The target is a STAS/SEC14 domain-containing protein from Pontibacter, with the sequence: MELYSTSSLEVKYDEGQGILFMACFRKAGTEEFIAGFLQALQYAEEHQVKRWLLDLRGIGSLNDQEESWLHTHLFPRIMMNLGTGNYVAMVLSEKCYQVLLKEAGKFGLQSYNSFIILNNFCEVGEALHWLQQTAVPRAS

The starting design is a 68-residue helical minibinder: SREAQFDELARRAERIPNPEFRSRILDFVEDVREQYRRALAEGEAGAEVSIRRPILMLDALIEALSRQ

The predicted pose of the binder on its target:
Amino acid sequence: MELYSTSSLEVKYDEGQGILFMACFRKAGTEEFIAGFLQALQYAEEHQVKRWLLDLRGIGSLNDQEESWLHTHLFPRIMMNLGTGNYVAMVLSEKCYQVLLKEAGKFGLQSYNSFIILNNFCEVGEALHWLQQTAVPRAS
Amino acid sequence: SREAQFDELARRAERIPNPEFRSRILDFVEDVREQYRRALAEGEAGAEVSIRRPILMLDALIEALSRQ
Repeated sequence: MELYSTSSLEVKYDEGQGILFMACFRKAGTEEFIAGFLQALQYAEEHQVKRWLLDLRGIGSLNDQEESWLHTHLFPRIMMNLGTGNYVAMVLSEKCYQVLLKEAGKFGLQSYNSFIILNNFCEVGEALHWLQQTAVPRAS
Repeated sequence: SREAQFDELARRAERIPNPEFRSRILDFVEDVREQYRRALAEGEAGAEVSIRRPILMLDALIEALSRQ
């Protein structure tokens, strides 16, 4: 289900997997970037969505301003409104992933606490697999 | 120093009004401190990079939760 779309980015919710997808195709202005995440956040708050996939391969990775906004505005709101057990998979371009791995080592690929568990990948399939492992489907 | 920075983050977190959030943020500070110490054994530059994002998150979380 498409929640927000521009020429630079797209936000969708996959009801079957319970995952919010945000794909960045090209660099957007700061306001457009923020608007996309706020649409995703509003949906997550209303439907208790706790699994996120950020596909950044089209832009490589987030820049410093975008990353700062996530950590100073988005993640605190997730903590306050969605509580614990939130999972964020970030899919970087191969080049940006290798730079991150080289600069920060394997410990820098993950960041986690009881509220938000974040992991970096360079392939969407691996990110999806990881997010699916964090789900506990309820059979009725 | 980084150890002093972690101590300051912890001191700020102690003032979070909600005891459940306060406890979890203090645990988060300790997780980042341990991440830094483990990474430091393999190189100072890599250790510094490894904590940059967690520190930004901690700073913002402590500020936001201190207003509760």

The site on the target includes a helical stretch bearing Glu67, His71, Thr72, Phe75, Pro76, Met79 and Met80, and a second stretch running from Leu100 through Ala104 and Phe107 to Tyr112, Asn113 and Phe115. All structures and binding effects described here are computational predictions, not measurements. Every substitution is in the binder, and each variant is built on and compared with the current lead, the best design so far.

## Variant 1: R24L+E44D+S50A

Binder Arg24 lies in helix 2, Glu44 in the following loop and Ser50 in helix 3. Their contacts are unknown because the starting design cannot be placed reliably on the target. The variant is predicted to bind more strongly and becomes the current lead. Leu24 rests against target Phe115 and Ala50 against target Ala104, while Asp44 only grazes target residues 104–107. Matching nonpolar side chains to nonpolar surface probably helps, though no single substitution can be credited.

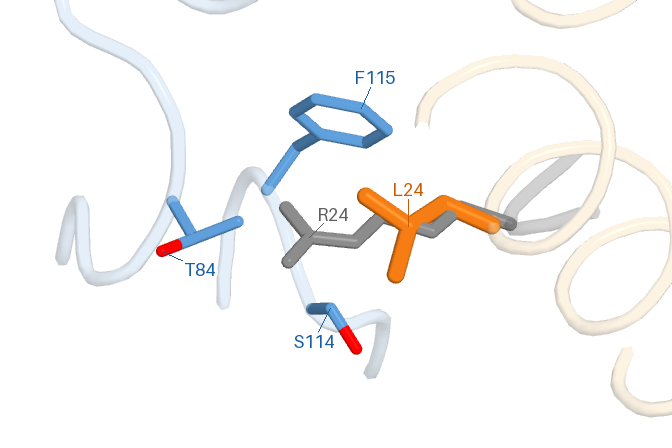
R24L beside target Thr84, Ser114 and Phe115, with the old side chain gray, the new one orange and target residues blue. Each close-up shows one of several predicted models, with close polar atoms joined by dashes; the discussion ignores those that don't recur across predictions.

## Variant 2: L24V+E42F+L61F

In the current lead, Leu24 touches target Phe115, Glu42 touches target Phe107, and Leu61 lies against target Pro76 and Met79. The modelled interaction suffers, and no dependable binding mode emerges. Valine may fall short of its partner, or phenylalanine may crowd position 61.

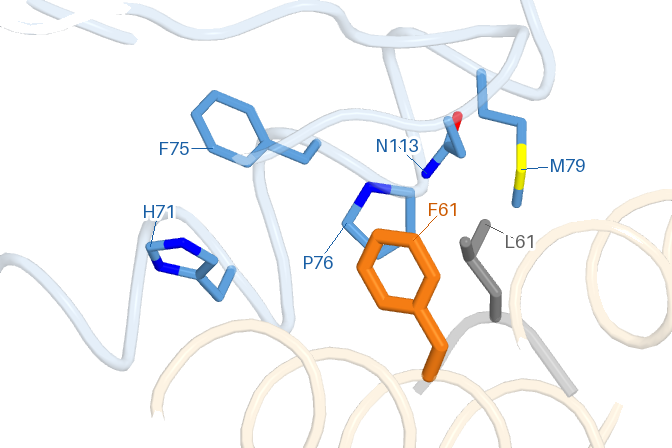
L61F near target Phe75, Pro76 and Met79.

## Variant 3: D31P+A60M

Binder Asp31, in helix 2, skims target Tyr112, and Ala60, in helix 3, sits against target Thr72. The pair amounts to a large loss for predicted binding, and the binder's placement becomes uncertain. Proline is a natural suspect, since it lacks the backbone NH that a helix uses for hydrogen bonding, but the larger methionine may contribute.

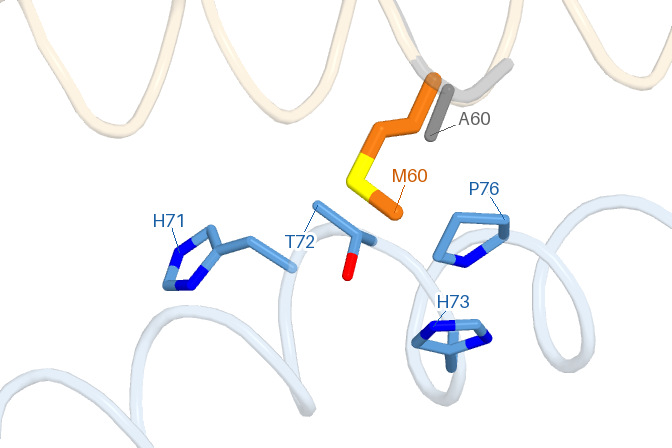
A60M laid onto the earlier design's pose, near target His71, Thr72 and Pro76.

## Variant 4: M57T

Met57 projects from binder helix 3 onto target His71, Phe75 and Met79. The binder with M57T is computed to be comparable to the current lead and is not kept. Thr57 still touches target Met79 and forms hydrogen bonds with target His71, including its backbone. These polar bonds may offset the lost packing against target Phe75.

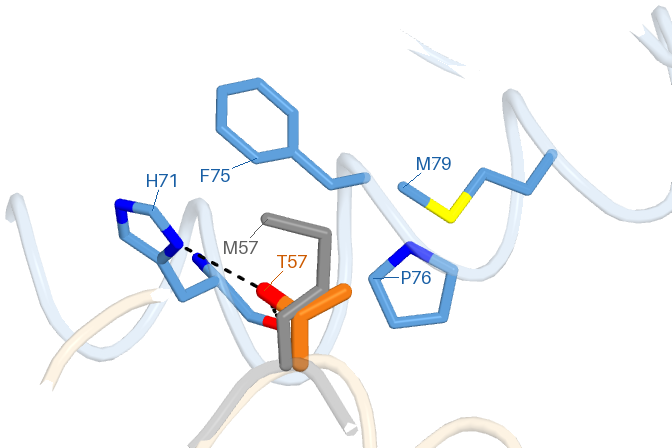
M57T among target His71, Phe75 and Met79.

## Variant 5: R38L+A60M

Binder Arg38, in helix 2, leans on target Phe107, and Ala60 on target Thr72. The predicted interaction weakens, leaving no trustworthy contacts to inspect. Both variants containing A60M fare poorly, which suggests limited room at that position, although neither isolates it.

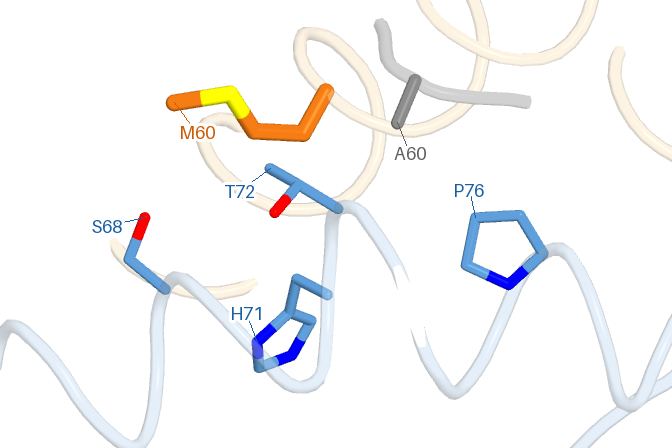
A60M beside target Ser68, Thr72 and Pro76.

## Variant 6: A39M

Ala39, late in binder helix 2, contacts target Phe107. This substitution is a loss for computed binding, and the complex is no longer well defined. Here the effect belongs to one substitution. A methyl group probably lets the helix approach the aromatic ring closely, whereas methionine holds it away.

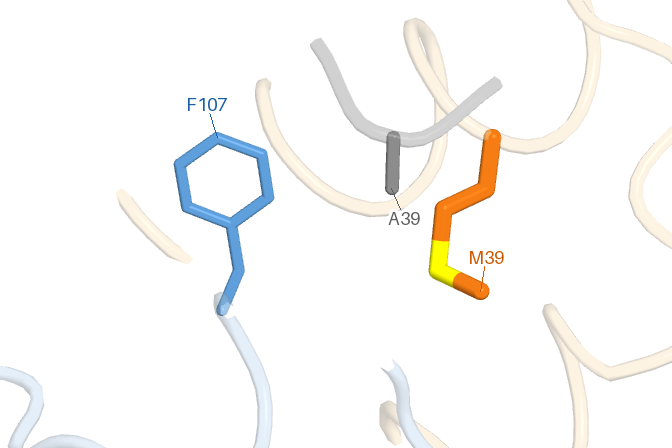
A39M next to target Phe107.

## Variant 7: A39L+M57H

Binder Ala39 faces target Phe107, while Met57 spans target His71, Phe75 and Met79. The variant is expected to bind more weakly than the current lead, and it cannot be positioned with confidence. Leucine may repeat the crowding inferred at position 39, and a rigid, polar histidine may fit poorly in place of a flexible methionine.

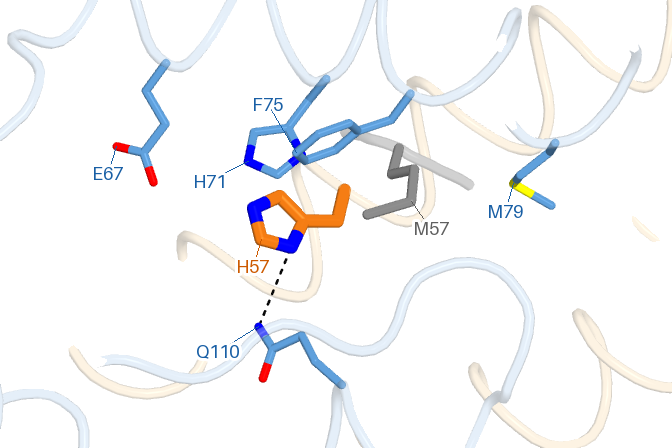
M57H near target Glu67, His71, Phe75 and Met79.

## Variant 8: L24I

Binder Leu24 rests on target Phe115. The modelled interaction is essentially unaffected, so leucine stays. Ile24 meets the same ring, and binder Leu56 picks up contacts with target Ser68 and His71. Position 24 appears to accept either branching pattern in an aliphatic side chain of this size.

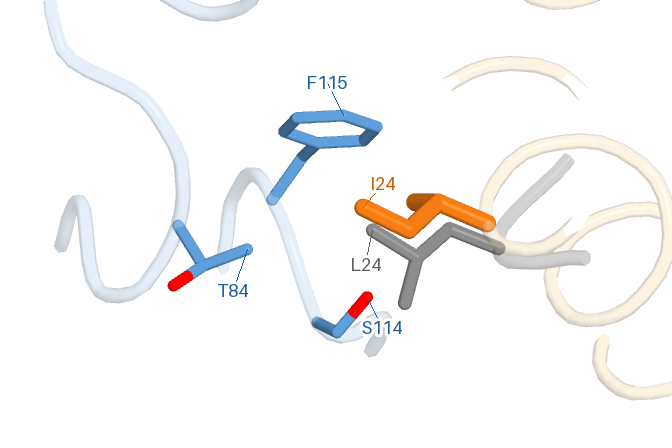
L24I beside target Thr84 and Phe115.

## Variant 9: Q35L+M57H+A64W

Binder Gln35 hydrogen-bonds to the backbone of target Phe107, Met57 contacts target His71, Phe75 and Met79, and Ala64 touches target Met80. Together the substitutions are a setback for predicted binding, with no reliable arrangement of the chains. Leucine cannot make the glutamine's hydrogen bond, and tryptophan needs far more room than alanine. Either change, or the histidine, could be responsible.

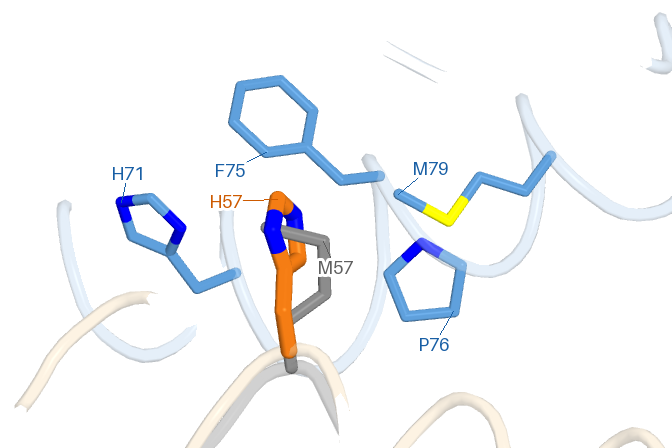
M57H among target His71, Phe75, Pro76 and Met79.

## Variant 10: F21M

Phe21, early in binder helix 2, lies against target Phe115. The binder with F21M is predicted to match the current lead and is set aside. Met21 has no persistent partner, but binder Phe28 reaches target Met79, Ile51 reaches target Phe107, and Gln35 hydrogen-bonds to the backbone of target Tyr112. These gains may compensate for the missing ring.

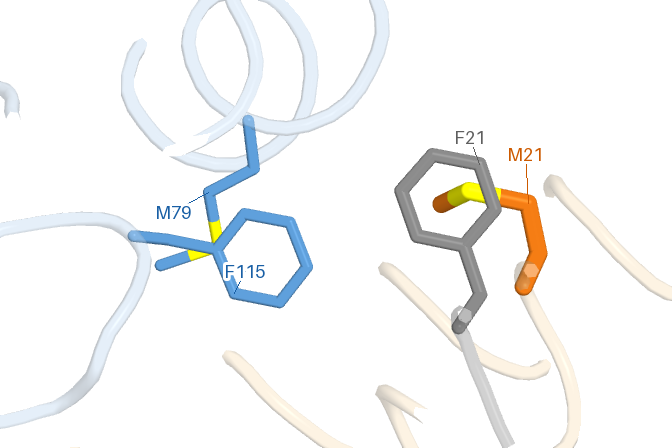
F21M near target Met79 and Phe115.

## Variant 11: E42G+M57A

Binder Glu42 touches target Phe107, and Met57 covers target His71, Phe75 and Met79. The computed interaction suffers, and the binding mode becomes unclear. Trimming both side chains removes packing surface from two parts of the site at once, a plausible cause.

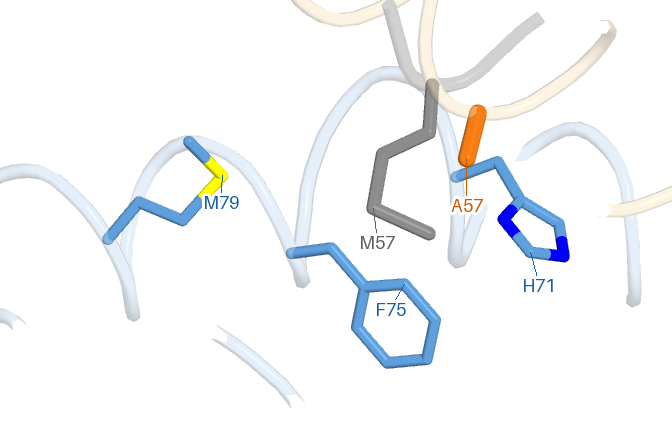
M57A opposite target His71, Phe75 and Met79.

## Variant 12: F28Y+M57V

Phe28, midway along binder helix 2, contacts target Asn113, while Met57 meets target His71, Phe75 and Met79. The combination counts as a loss for modelled binding. No credible placement results, so contacts cannot show whether the added hydroxyl, the shorter side chain or their pairing is at fault.

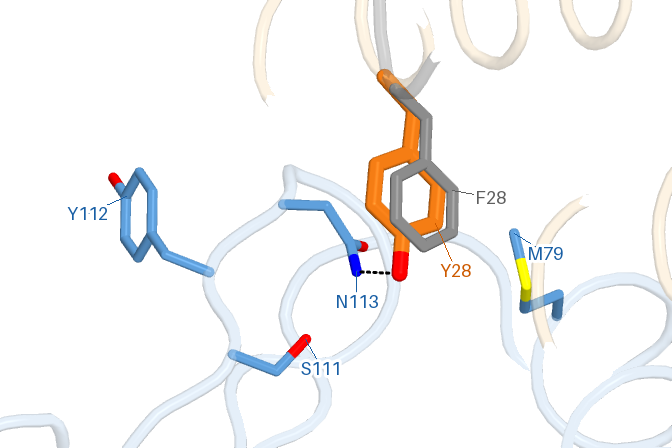
F28Y near target Met79, Tyr112 and Asn113.

## Variant 13: F21M+R53K

Binder Phe21 touches target Phe115. Arg53, in helix 3, lies along target His71 and forms a salt bridge with target Glu67. The variant is comparable to the current lead in predicted strength and is not adopted. Met21 reaches target Phe115 this time, and Lys53 preserves the arginine's contacts, suggesting that either positive side chain can serve.

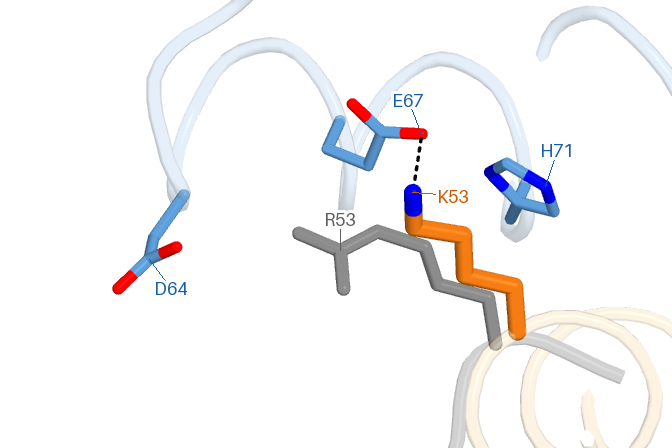
R53K beside target Asp64, Glu67 and His71.

## Variant 14: S23R+F28Y

In binder helix 2, Ser23 has no lasting contact with the target, and Phe28 lies on target Asn113. The predicted interaction is little changed, and the current lead stands. Arg23 also finds no steady partner. Tyr28 adds a hydrogen bond to target Asn113, and binder Ile51 meets target Phe107. The new bond may only repay the cost of stripping water from the hydroxyl.

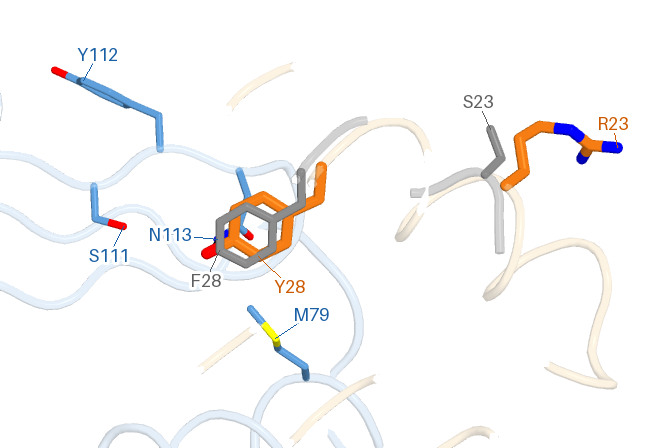
S23R+F28Y, with target Met79, Tyr112 and Asn113.

## Variant 15: E34G+L65A

Binder Glu34, in helix 2, makes no consistent target contact, while Leu65, late in helix 3, touches target Met80. The pair is a large gain for predicted binding and gives the new current lead. Gly34 stays out of contact, and Ala65 still touches target Met80. The additions lie elsewhere: binder Leu24 meets target Thr84, Phe28 meets target Met79, and Ile51 meets target Phe107.

Smaller residues may let the helices settle more favorably. However, the last two contacts also appear in variants with no advantage, so contacts do not fully explain the gain, and neither substitution is tested alone.

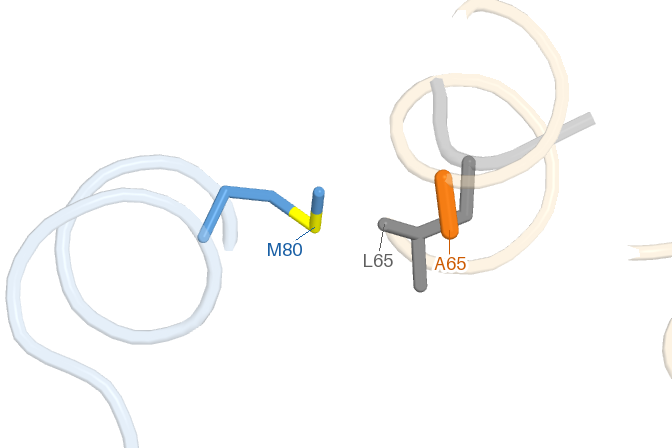
L65A next to target Met80.

## Variant 16: D31A+R53K+A64G

Binder Asp31 now brushes target Tyr112 and Asn113, and binder Ala64 brushes target Met80. Arg53 forms salt bridges with target Asp64 and Glu67 and touches target His71. The variant is modelled as a weaker binder than the current lead. Lys53 keeps target Glu67 and His71 but loses the aspartate, Ala31 has no steady partner, and Gly64 remains marginal. Binder Ile51 also leaves target Phe107, and Leu56 leaves target Thr72. Reduced charge pairing, or a helix loosened by glycine, may account for the decline.

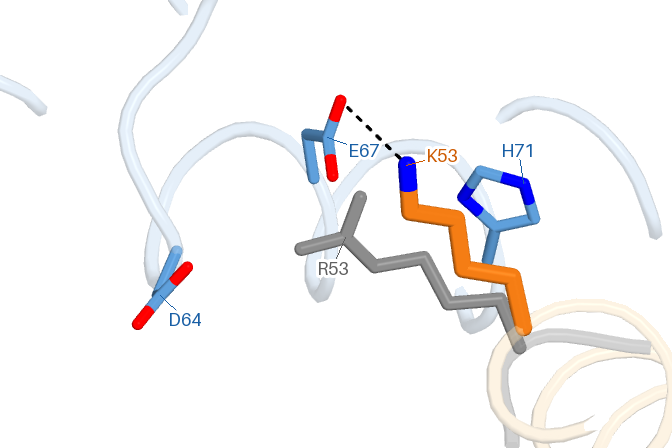
R53K facing target Asp64, Glu67 and His71.

## Variant 17: I25F+G46L

Binder Ile25, in helix 2, presses on target Phe115, and Gly46, in the loop, lightly touches target Glu103, Ala104 and Gly105. The computed interaction suffers badly, and no convincing complex forms. Phenylalanine may be too bulky at position 25, while leucine could collide with the target or disfavor a turn that glycine permits.

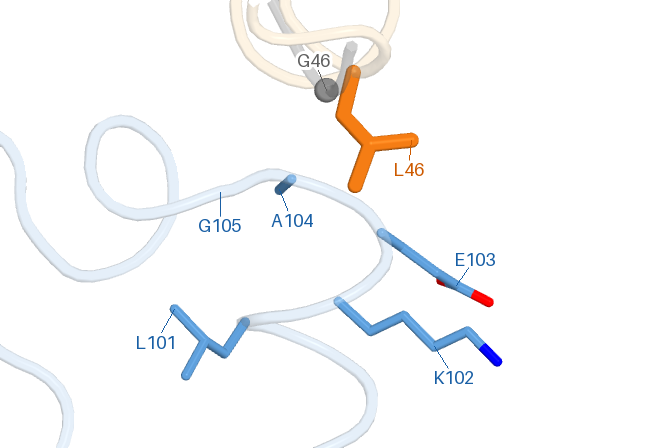
G46L laid onto the earlier design's pose, near target Glu103, Ala104 and Gly105.

## Variant 18: M57V

Binder Met57 still contacts target His71, Phe75 and Met79. This substitution is a gain for expected binding and is carried forward. Val57 keeps target His71 and Met79 but gives up Phe75, and binder Ala60 now reaches target Pro76. A compact nonpolar side chain may let helix 3 sit closer. The loss in variant 12 involves the same valine, but paired with F28Y on an earlier lead, so its benefit seems to depend on context.

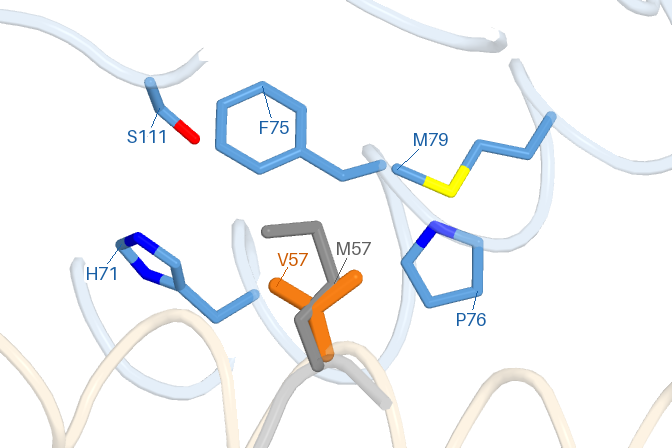
M57V among target His71, Phe75, Pro76 and Met79.

## Variant 19: F21L+F28Y

Binder Phe21 touches target Met80 and Phe115, and Phe28 touches target Met79, Asn113 and Phe115. The variant is predicted to bind more strongly than the current lead and replaces it. Leu21 and Tyr28 keep the same partners, while binder Val57 gains target Phe75. A subtle improvement in fit is plausible, but it cannot be assigned to either substitution. Tyr28 and Val57, unfavorable together in variant 12, are well accommodated in this altered binder.

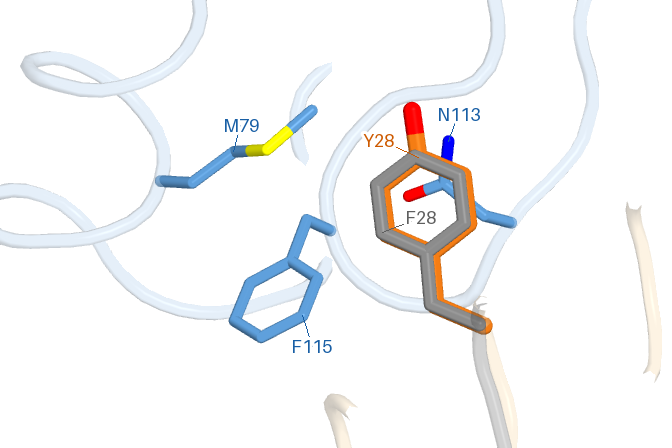
F28Y against target Met79, Asn113 and Phe115.

## The resulting interface

Variant 19 is the best design overall, with predicted binding far better than that of the start. It carries F21L+R24L+F28Y+E34G+E44D+S50A+M57V+L65A, and its interface is modelled with confidence.

Its sequence is: SREAQFDELARRAERIPNPELRSLILDYVEDVRGQYRRALAEGDAGAEVAIRRPILVLDALIEAASRQ

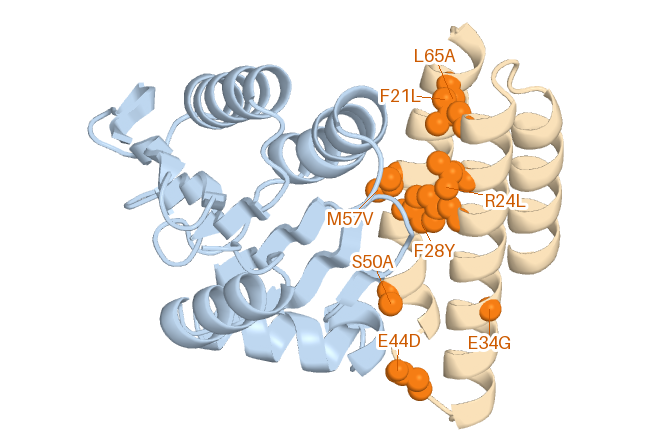
The final complex, with the target pale blue, the binder pale orange and side chains that differ from the start as orange spheres.

The predictions favor a largely nonpolar face built from two helices. On binder helix 2, medium aliphatic residues at 21, 24 and 25 and an aromatic ring at 28 gather around target Phe115. Binder Ala39, Ala50 and Ile51 meet target Phe107, with Val49 alongside on target Glu103 and Ala104. Along helix 3, compact Val57, small Ala60 and Ala65, and Leu61 follow the target surface from His71 to Met80. Polar contacts complete the fit: a positive residue at binder position 53 pairs with target Glu67, and binder Gln35 hydrogen-bonds to the backbone of target Tyr112.

The clearest thing to avoid is extra bulk at binder position 39. With less certainty, because the substitutions come in combinations, the predictions also disfavor large residues at 46, 60 and 64, phenylalanine at 25 or 61, histidine or alanine at 57, and proline within helix 2. They favor keeping Gly34 and Ala65 together and, more generally, side chains just large enough to reach the target's aromatic rings and methionines.